# Substitutions in a nanobody designed against ribosomal protein bL25

The starting design was a 121-residue nanobody (VHH) modelled against large ribosomal subunit protein bL25 from Aeromonadales, where it lay across a helical segment, a strand and an adjoining loop. Nothing was tested at the bench, and all structures and changes in binding are model predictions.

Target sequence: MAITLDAVVRTDLGRGASRRLRREARIPAIIVAPGQETVSITLDEKKLIVAALKDEFYSETVTINLDGSAIAVKPVAMQRHPVTSRIIHVDFMRV

Starting nanobody sequence: QVQLQESGGGLVQAGGSLRLSCTTSGFTSDSLPHSWFRQAPGEEREFVGAIVPAYDITDYADSVKGRFTISRDNAKNTFYLQMNSLKTEDTAVYYCARQSPDRTRLFYGVWGQGTQVTVSS

Residues are numbered sequentially along each chain, without an antibody scheme. The nanobody's P33, F47, A50, V52 and Y108 gathered around target L53, while its R45 and D59 formed salt bridges with target D55 and K54, respectively. In CDR2, A54 and Y55 reached the target loop carrying R86 and I87. CDR3 met the target strand, with a main-chain hydrogen bond between binder R103 and target M78. Each variant was made from the best design so far and compared with it.

## V to I at position 52

Changing V to I at position 52, in CDR2, was predicted to weaken binding. The valine had rested against I49 and L53 on the target helix, and with isoleucine the model could not place the nanobody reliably. Isoleucine is similarly hydrophobic but one carbon larger, which suggests that space here was limited.

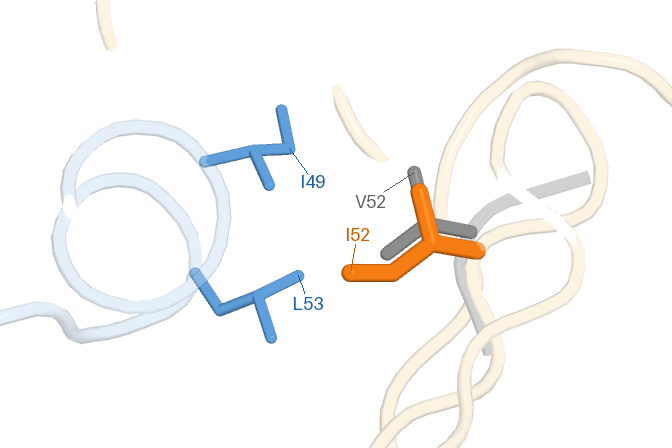
V to I at position 52, with the old side chain in gray, the new one in orange and target I49 and L53 in blue. The close-ups each come from a single predicted structure, whose polar contacts are dashed; the discussion ignores those that don't recur across predictions.

## V to M at position 52

With V to M at position 52, the nanobody was less likely to bind, by the model. No dependable arrangement emerged to compare with valine's contacts to target I49 and L53. Methionine is flexible and unbranched, but its length may have been hard to accommodate. Valine stayed.

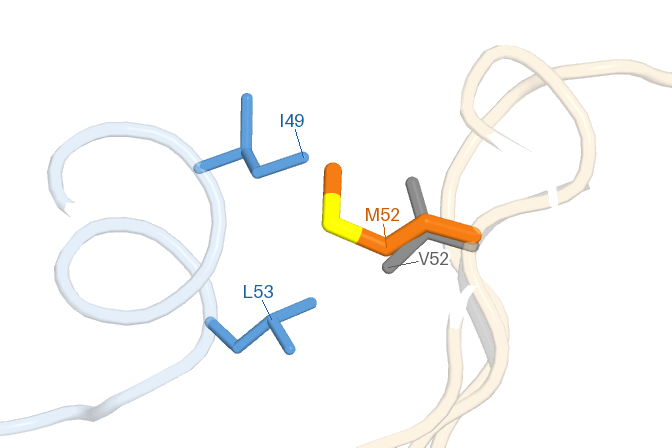
V to M at position 52, beside target I49 and L53.

## T to I at position 104

Substituting T to I at position 104, in CDR3, left predicted binding about the same. Threonine had only grazed target V76, A77 and M78, whereas isoleucine settled against target Y58, P75, V76 and A77. The added nonpolar contact brought no evident benefit, and the substitution was not kept.

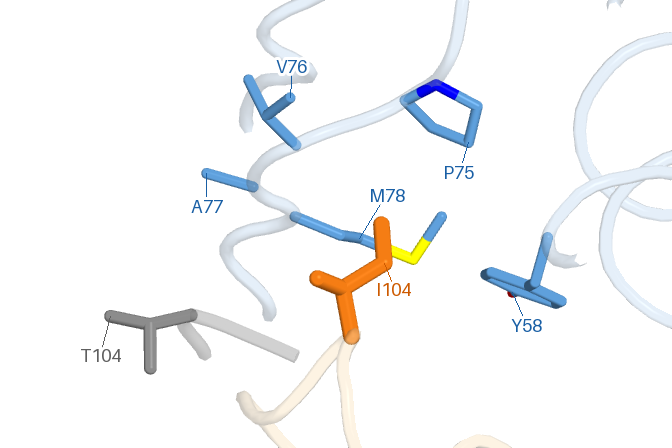
T to I at position 104 near target Y58 and P75 to M78, with the old binder overlaid on the new pose.

## Y to L at position 55

The CDR2 substitution Y to L at position 55 was expected to reduce affinity. Tyrosine had lain against target E45, I49 and R86 and hydrogen-bonded to the backbone of target I87. The leucine variant gave no trustworthy placement and was dropped. A smaller aliphatic side chain probably could not stand in for the broad ring and its hydroxyl group.

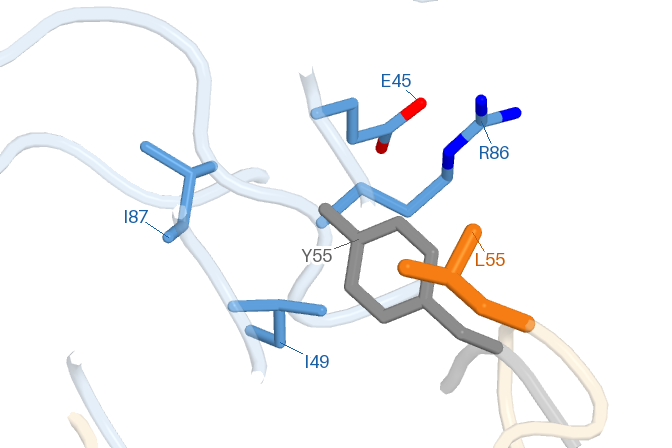
Y to L at position 55, among target E45, I49, R86 and I87.

## V to D at position 52

Changing V to D at position 52 was predicted to strengthen binding, and this variant became the best design so far. Aspartate kept the contact with target I49, gave up target L53 and formed a salt bridge with target R80. Elsewhere, binder F47 left target K54, and the hydrogen bonds from binder Q99 and R103 to target R80 and M78 disappeared. Pairing the arginine with a carboxylate of roughly valine's size apparently outweighed these losses.

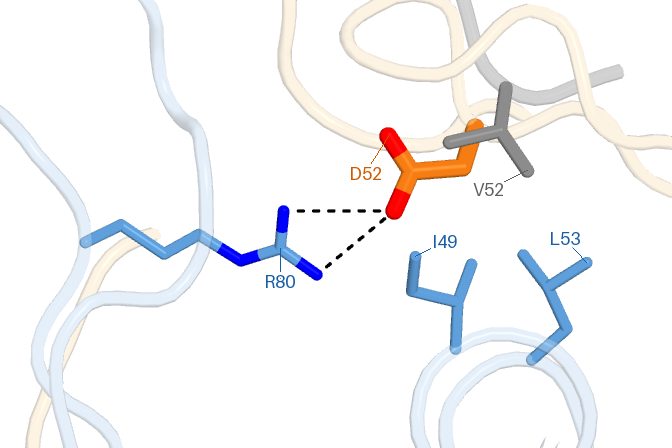
V to D at position 52, with target I49, L53 and R80.

## A to Y at position 50

The variant with A to Y at position 50, in CDR2, was far less likely to bind, by the model. Alanine had sat against target L53, and with tyrosine the bound arrangement became uncertain. Several binder residues surrounded that leucine, so a large ring may have crowded the cluster. Alanine was retained.

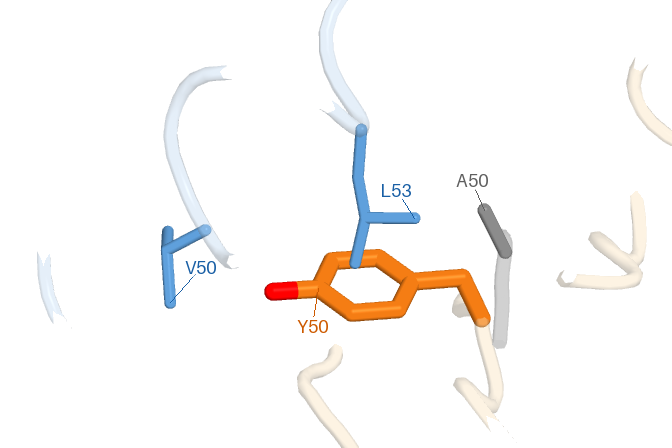
A to Y at position 50, next to target V50 and L53.

## Y to D at position 55

A large reduction in affinity was expected from Y to D at position 55, and it was not kept. In this background, tyrosine hydrogen-bonded to target E45 as well as the target I87 backbone, while lying against target E45, I49 and R86. The aspartate variant could not be positioned with confidence. Loss of the ring and a negative charge near target E45 are both plausible causes.

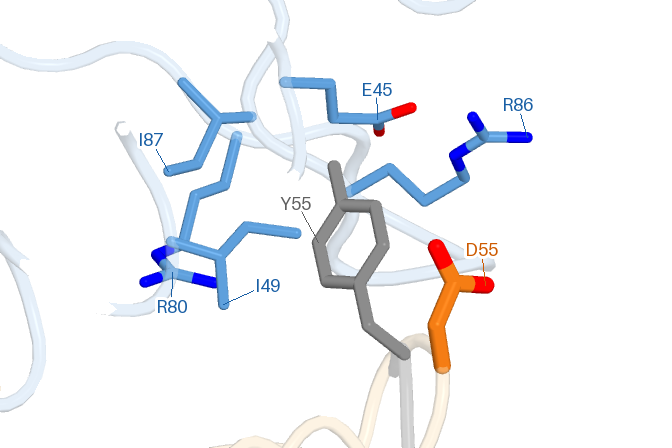
Y to D at position 55, with target E45, I49, R80, R86 and I87.

## D to K at position 59

Reversing a CDR2 charge with D to K at position 59 was predicted to weaken binding. Aspartate had formed a salt bridge with target K54. The lysine still touched that residue but put two positive charges close together, probably turning attraction into repulsion. Binder D59 stayed.

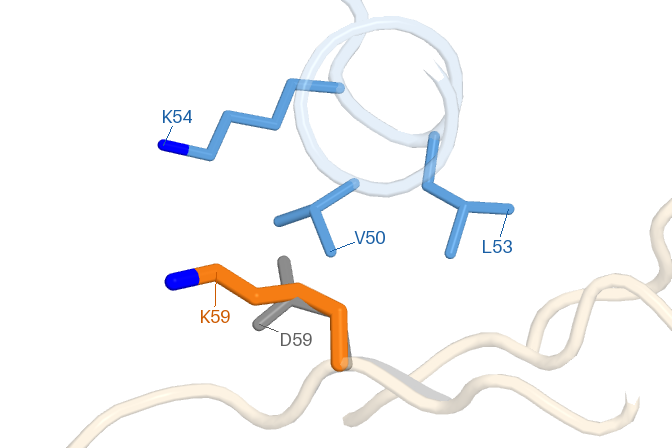
D to K at position 59, near target V50, L53 and K54.

## T to Y at position 104

Substituting T to Y at position 104 was expected to enhance affinity, and it was carried forward alongside binder D52. Threonine had no persistent target contact in this background, while tyrosine leaned on target A77. Binder Q99 gained hydrogen bonds to target Y58 and R80, and binder R103 recovered its main-chain bond to target M78. Binder D52 lost touch with target I49, and binder Y55 lost its hydrogen bond to target E45. On balance, the substitution may have seated CDR3 better along the strand.

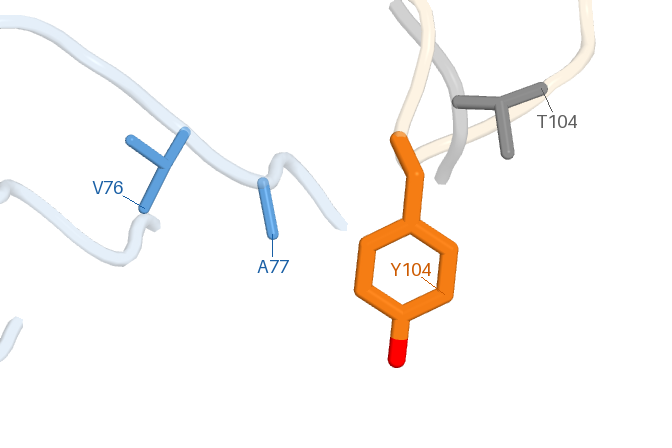
T to Y at position 104 near target V76 and A77, with the old binder overlaid on the new pose.

## Y to D at position 55, with binder Y104

In the design carrying Y104, Y to D at position 55 was again predicted to weaken binding greatly. Aspartate formed a salt bridge with target R86, but it sat near the like charge of target E45 and lacked tyrosine's contacts with target I49 and I87. The CDR3 hydrogen bonds gained with Y104 also vanished. New contacts from binder D52 and I57 to target I49 and K46, respectively, apparently did not compensate, and tyrosine was retained.

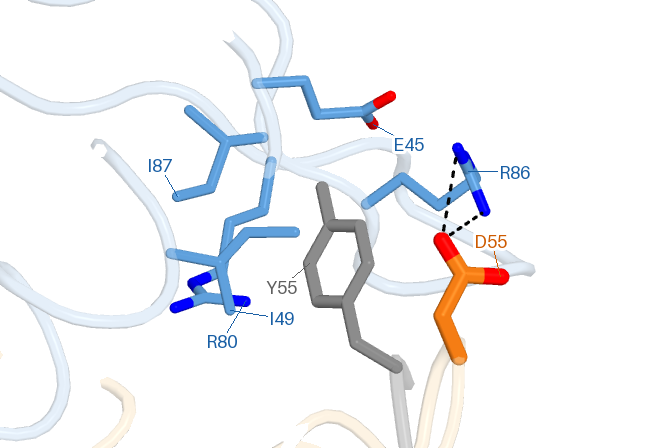
Y to D at position 55, shown against target E45, I49, R80, R86 and I87.

## Y to E at position 55

By the model, Y to E at position 55 made the nanobody much less likely to bind. The longer acid reached target I49 and paired with target R86, yet it too lay near target E45 and lacked tyrosine's bond to the target I87 backbone. Binder D52 regained target I49, but binder A54 lost its hold on target S85 and R86. A salt bridge seemed a poor exchange for the tyrosine, which stayed.

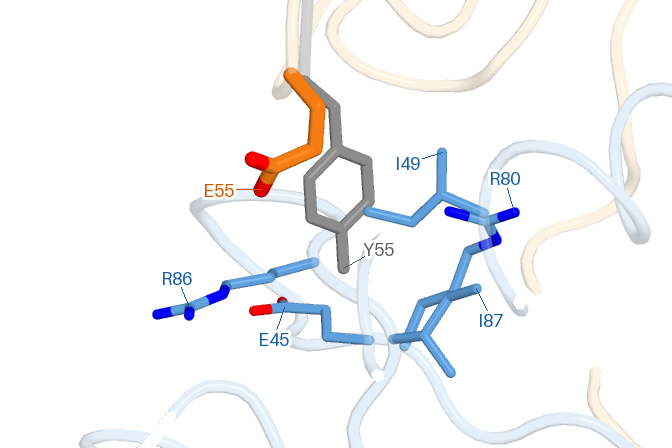
Y to E at position 55, with target E45, I49, R80, R86 and I87.

## Y to I at position 104

Expected affinity was essentially unchanged by Y to I at position 104, so tyrosine was kept. Isoleucine spread over target Y58 and P75 to M78, where tyrosine had met only A77. Meanwhile, binder R103 lost its main-chain bond to target M78 and its contact with target Q79, and binder A54 no longer rested on target R86. These changes may have cancelled, though the contacts do not explain why isoleucine matched threonine earlier and tyrosine here.

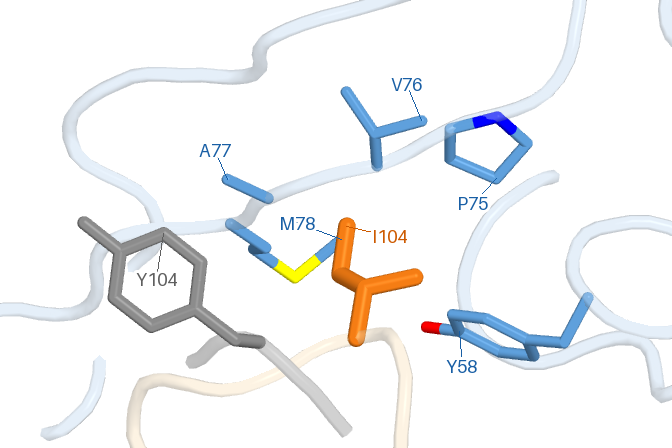
Y to I at position 104, beside target Y58 and P75 to M78.

## D to E at position 52

Lengthening the acid with D to E at position 52 was predicted to weaken binding. Glutamate preserved the salt bridge with target R80 and added contacts with target I49 and L53, while binder F107 reached target D55. The contacts alone do not explain the decline, although it agreed with the isoleucine and methionine variants in suggesting that larger side chains fit poorly here. Aspartate remained.

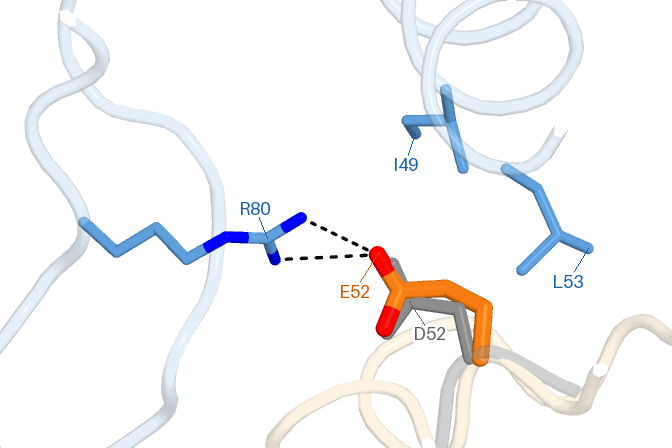
D to E at position 52, with target I49, L53 and R80.

## F to G at position 107

The CDR3 substitution F to G at position 107 was expected to enhance affinity greatly, and the variant became the best design so far. Phenylalanine had no lasting target contact by this stage, and glycine only brushed target Y58. Elsewhere, binder D52, D59 and Q99 gained contacts with target I49, V50 and Y58, respectively, although Q99 lost its hydrogen bond to target R80. Removing the bulky ring, or adding backbone freedom, may have let the rest of the nanobody settle closer.

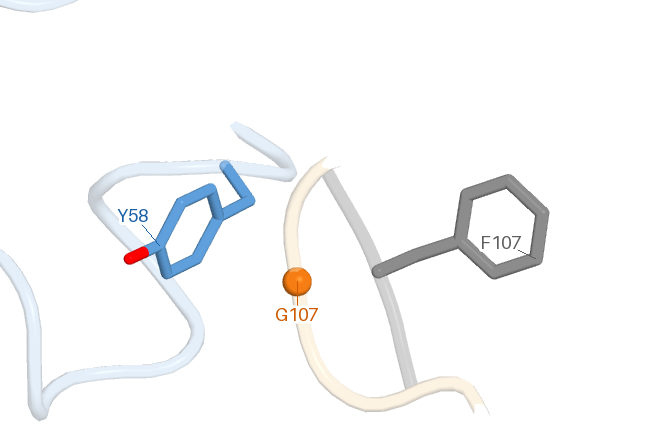
F to G at position 107, near target Y58.

## L to I at position 32

With L to I at position 32, in CDR1, the nanobody was about as likely to bind as before, by the model. Both isomers made only glancing contact with target R80 and S85, so their branching probably mattered little. Leucine was left in place.

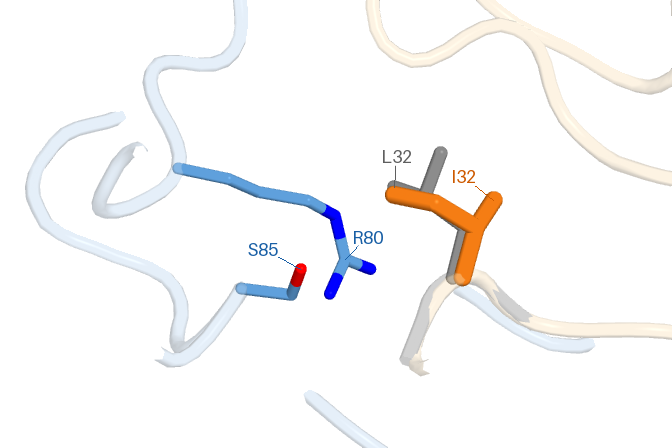
L to I at position 32, beside target R80 and S85.

## G to N at position 107

Weaker binding was predicted for G to N at position 107, and glycine was retained. Where glycine had skimmed target Y58, asparagine found no stable partner. Binder D52 and Q99 no longer rested against target I49 and Y58, while Q99 regained its bond to target R80. This partial reversal of the glycine pattern supported the idea that the position works best without a side chain.

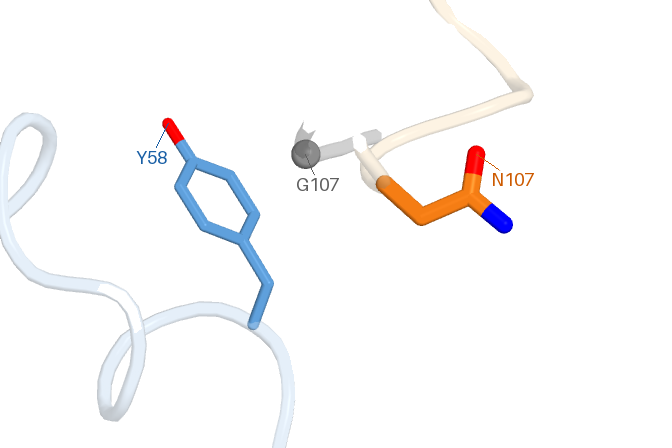
G to N at position 107, near target Y58.

## P to V at position 33

Changing P to V at position 33, in CDR1, was expected to reduce affinity. Proline had touched both target L53 and R80, whereas valine kept only L53. The rigid ring may have held CDR1 where it could meet both the helix and the strand. Proline stayed.

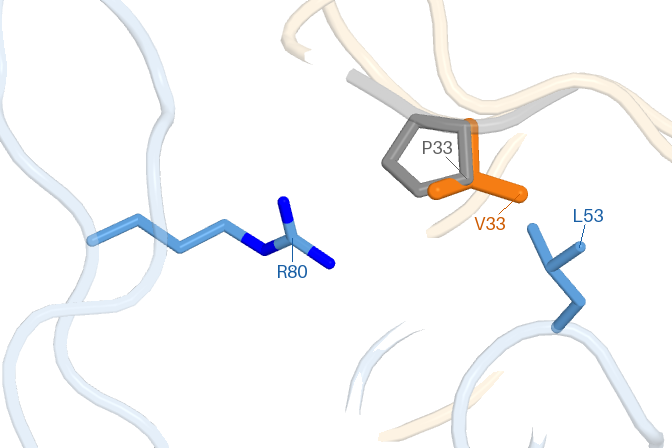
P to V at position 33, with target L53 and R80.

## R to M at position 103

Predicted binding held steady after R to M at position 103, in CDR3, and the substitution was not adopted. Methionine kept the main-chain hydrogen bond to target M78 and the contact with target Q79, and also lay against M78. A bond between backbones needs no particular side chain, which may explain the tolerance.

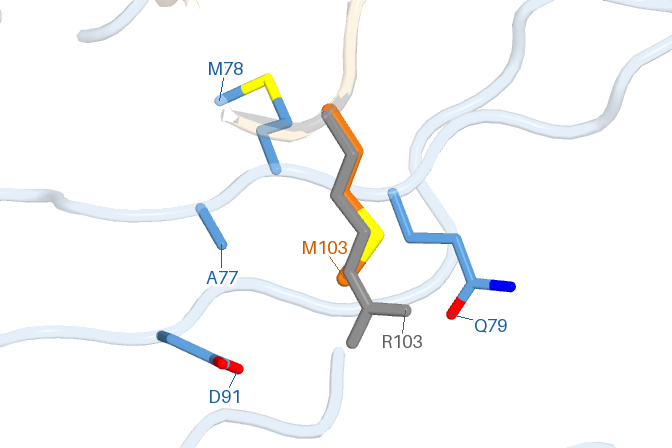
R to M at position 103, among target A77, M78, Q79 and D91.

## S to R at position 31

The CDR1 substitution S to R at position 31 made little difference to expected affinity. Serine had lightly touched target T84 and S85. Arginine lay more fully against T84, but binder A54 lost its backbone hydrogen bond to target R86. The gain and loss may have offset each other, and serine was kept.

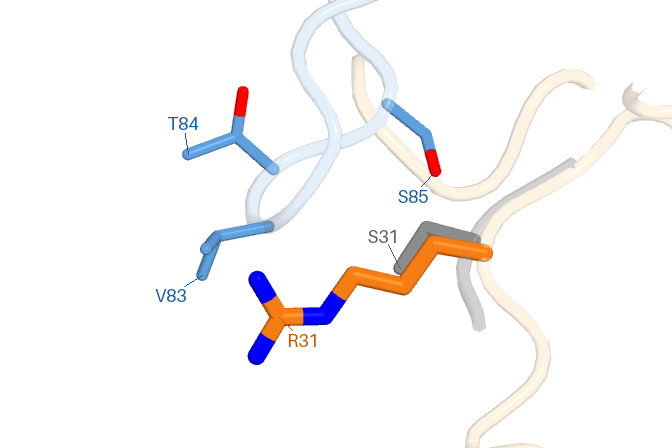
S to R at position 31, near target V83, T84 and S85.

## The final design and what the predictions favor

The best design overall combined V to D at position 52, T to Y at position 104 and F to G at position 107. It was predicted to bind far more strongly than the starting design, and its interface was modelled with confidence.

Final nanobody sequence: QVQLQESGGGLVQAGGSLRLSCTTSGFTSDSLPHSWFRQAPGEEREFVGAIDPAYDITDYADSVKGRFTISRDNAKNTFYLQMNSLKTEDTAVYYCARQSPDRYRLGYGVWGQGTQVTVSS

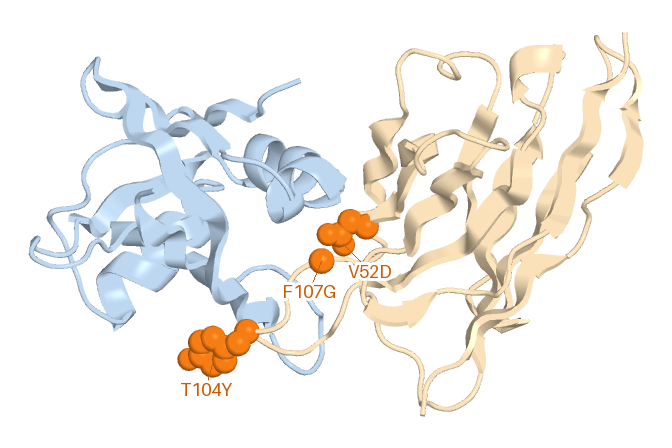
The whole final complex, with the target in pale blue, the binder in pale orange and the side chains that differ from the start as orange spheres.

The predictions favor a binder that surrounds target L53 with P33, F47, A50 and Y108, keeping proline at position 33 and a small residue at position 50. Around this hydrophobic center, they favor short acids facing the target's basic residues, with binder D52 at target R80 and binder D59 at target K54. At binder position 55 they favor tyrosine, which spanned target E45, I49 and R86 and bonded to the target I87 backbone.

In CDR3, the favored design had glycine at position 107, tyrosine at position 104 (isoleucine did about as well), L106 against target Y58 and the strand, and the backbone of position 103 paired with target M78. Binder positions 31, 32 and 103 tolerated the substitutions tried. The predictions argue against larger side chains at binder positions 50, 52 and 107, a positive charge at position 59, and replacing Y55, above all with an acid.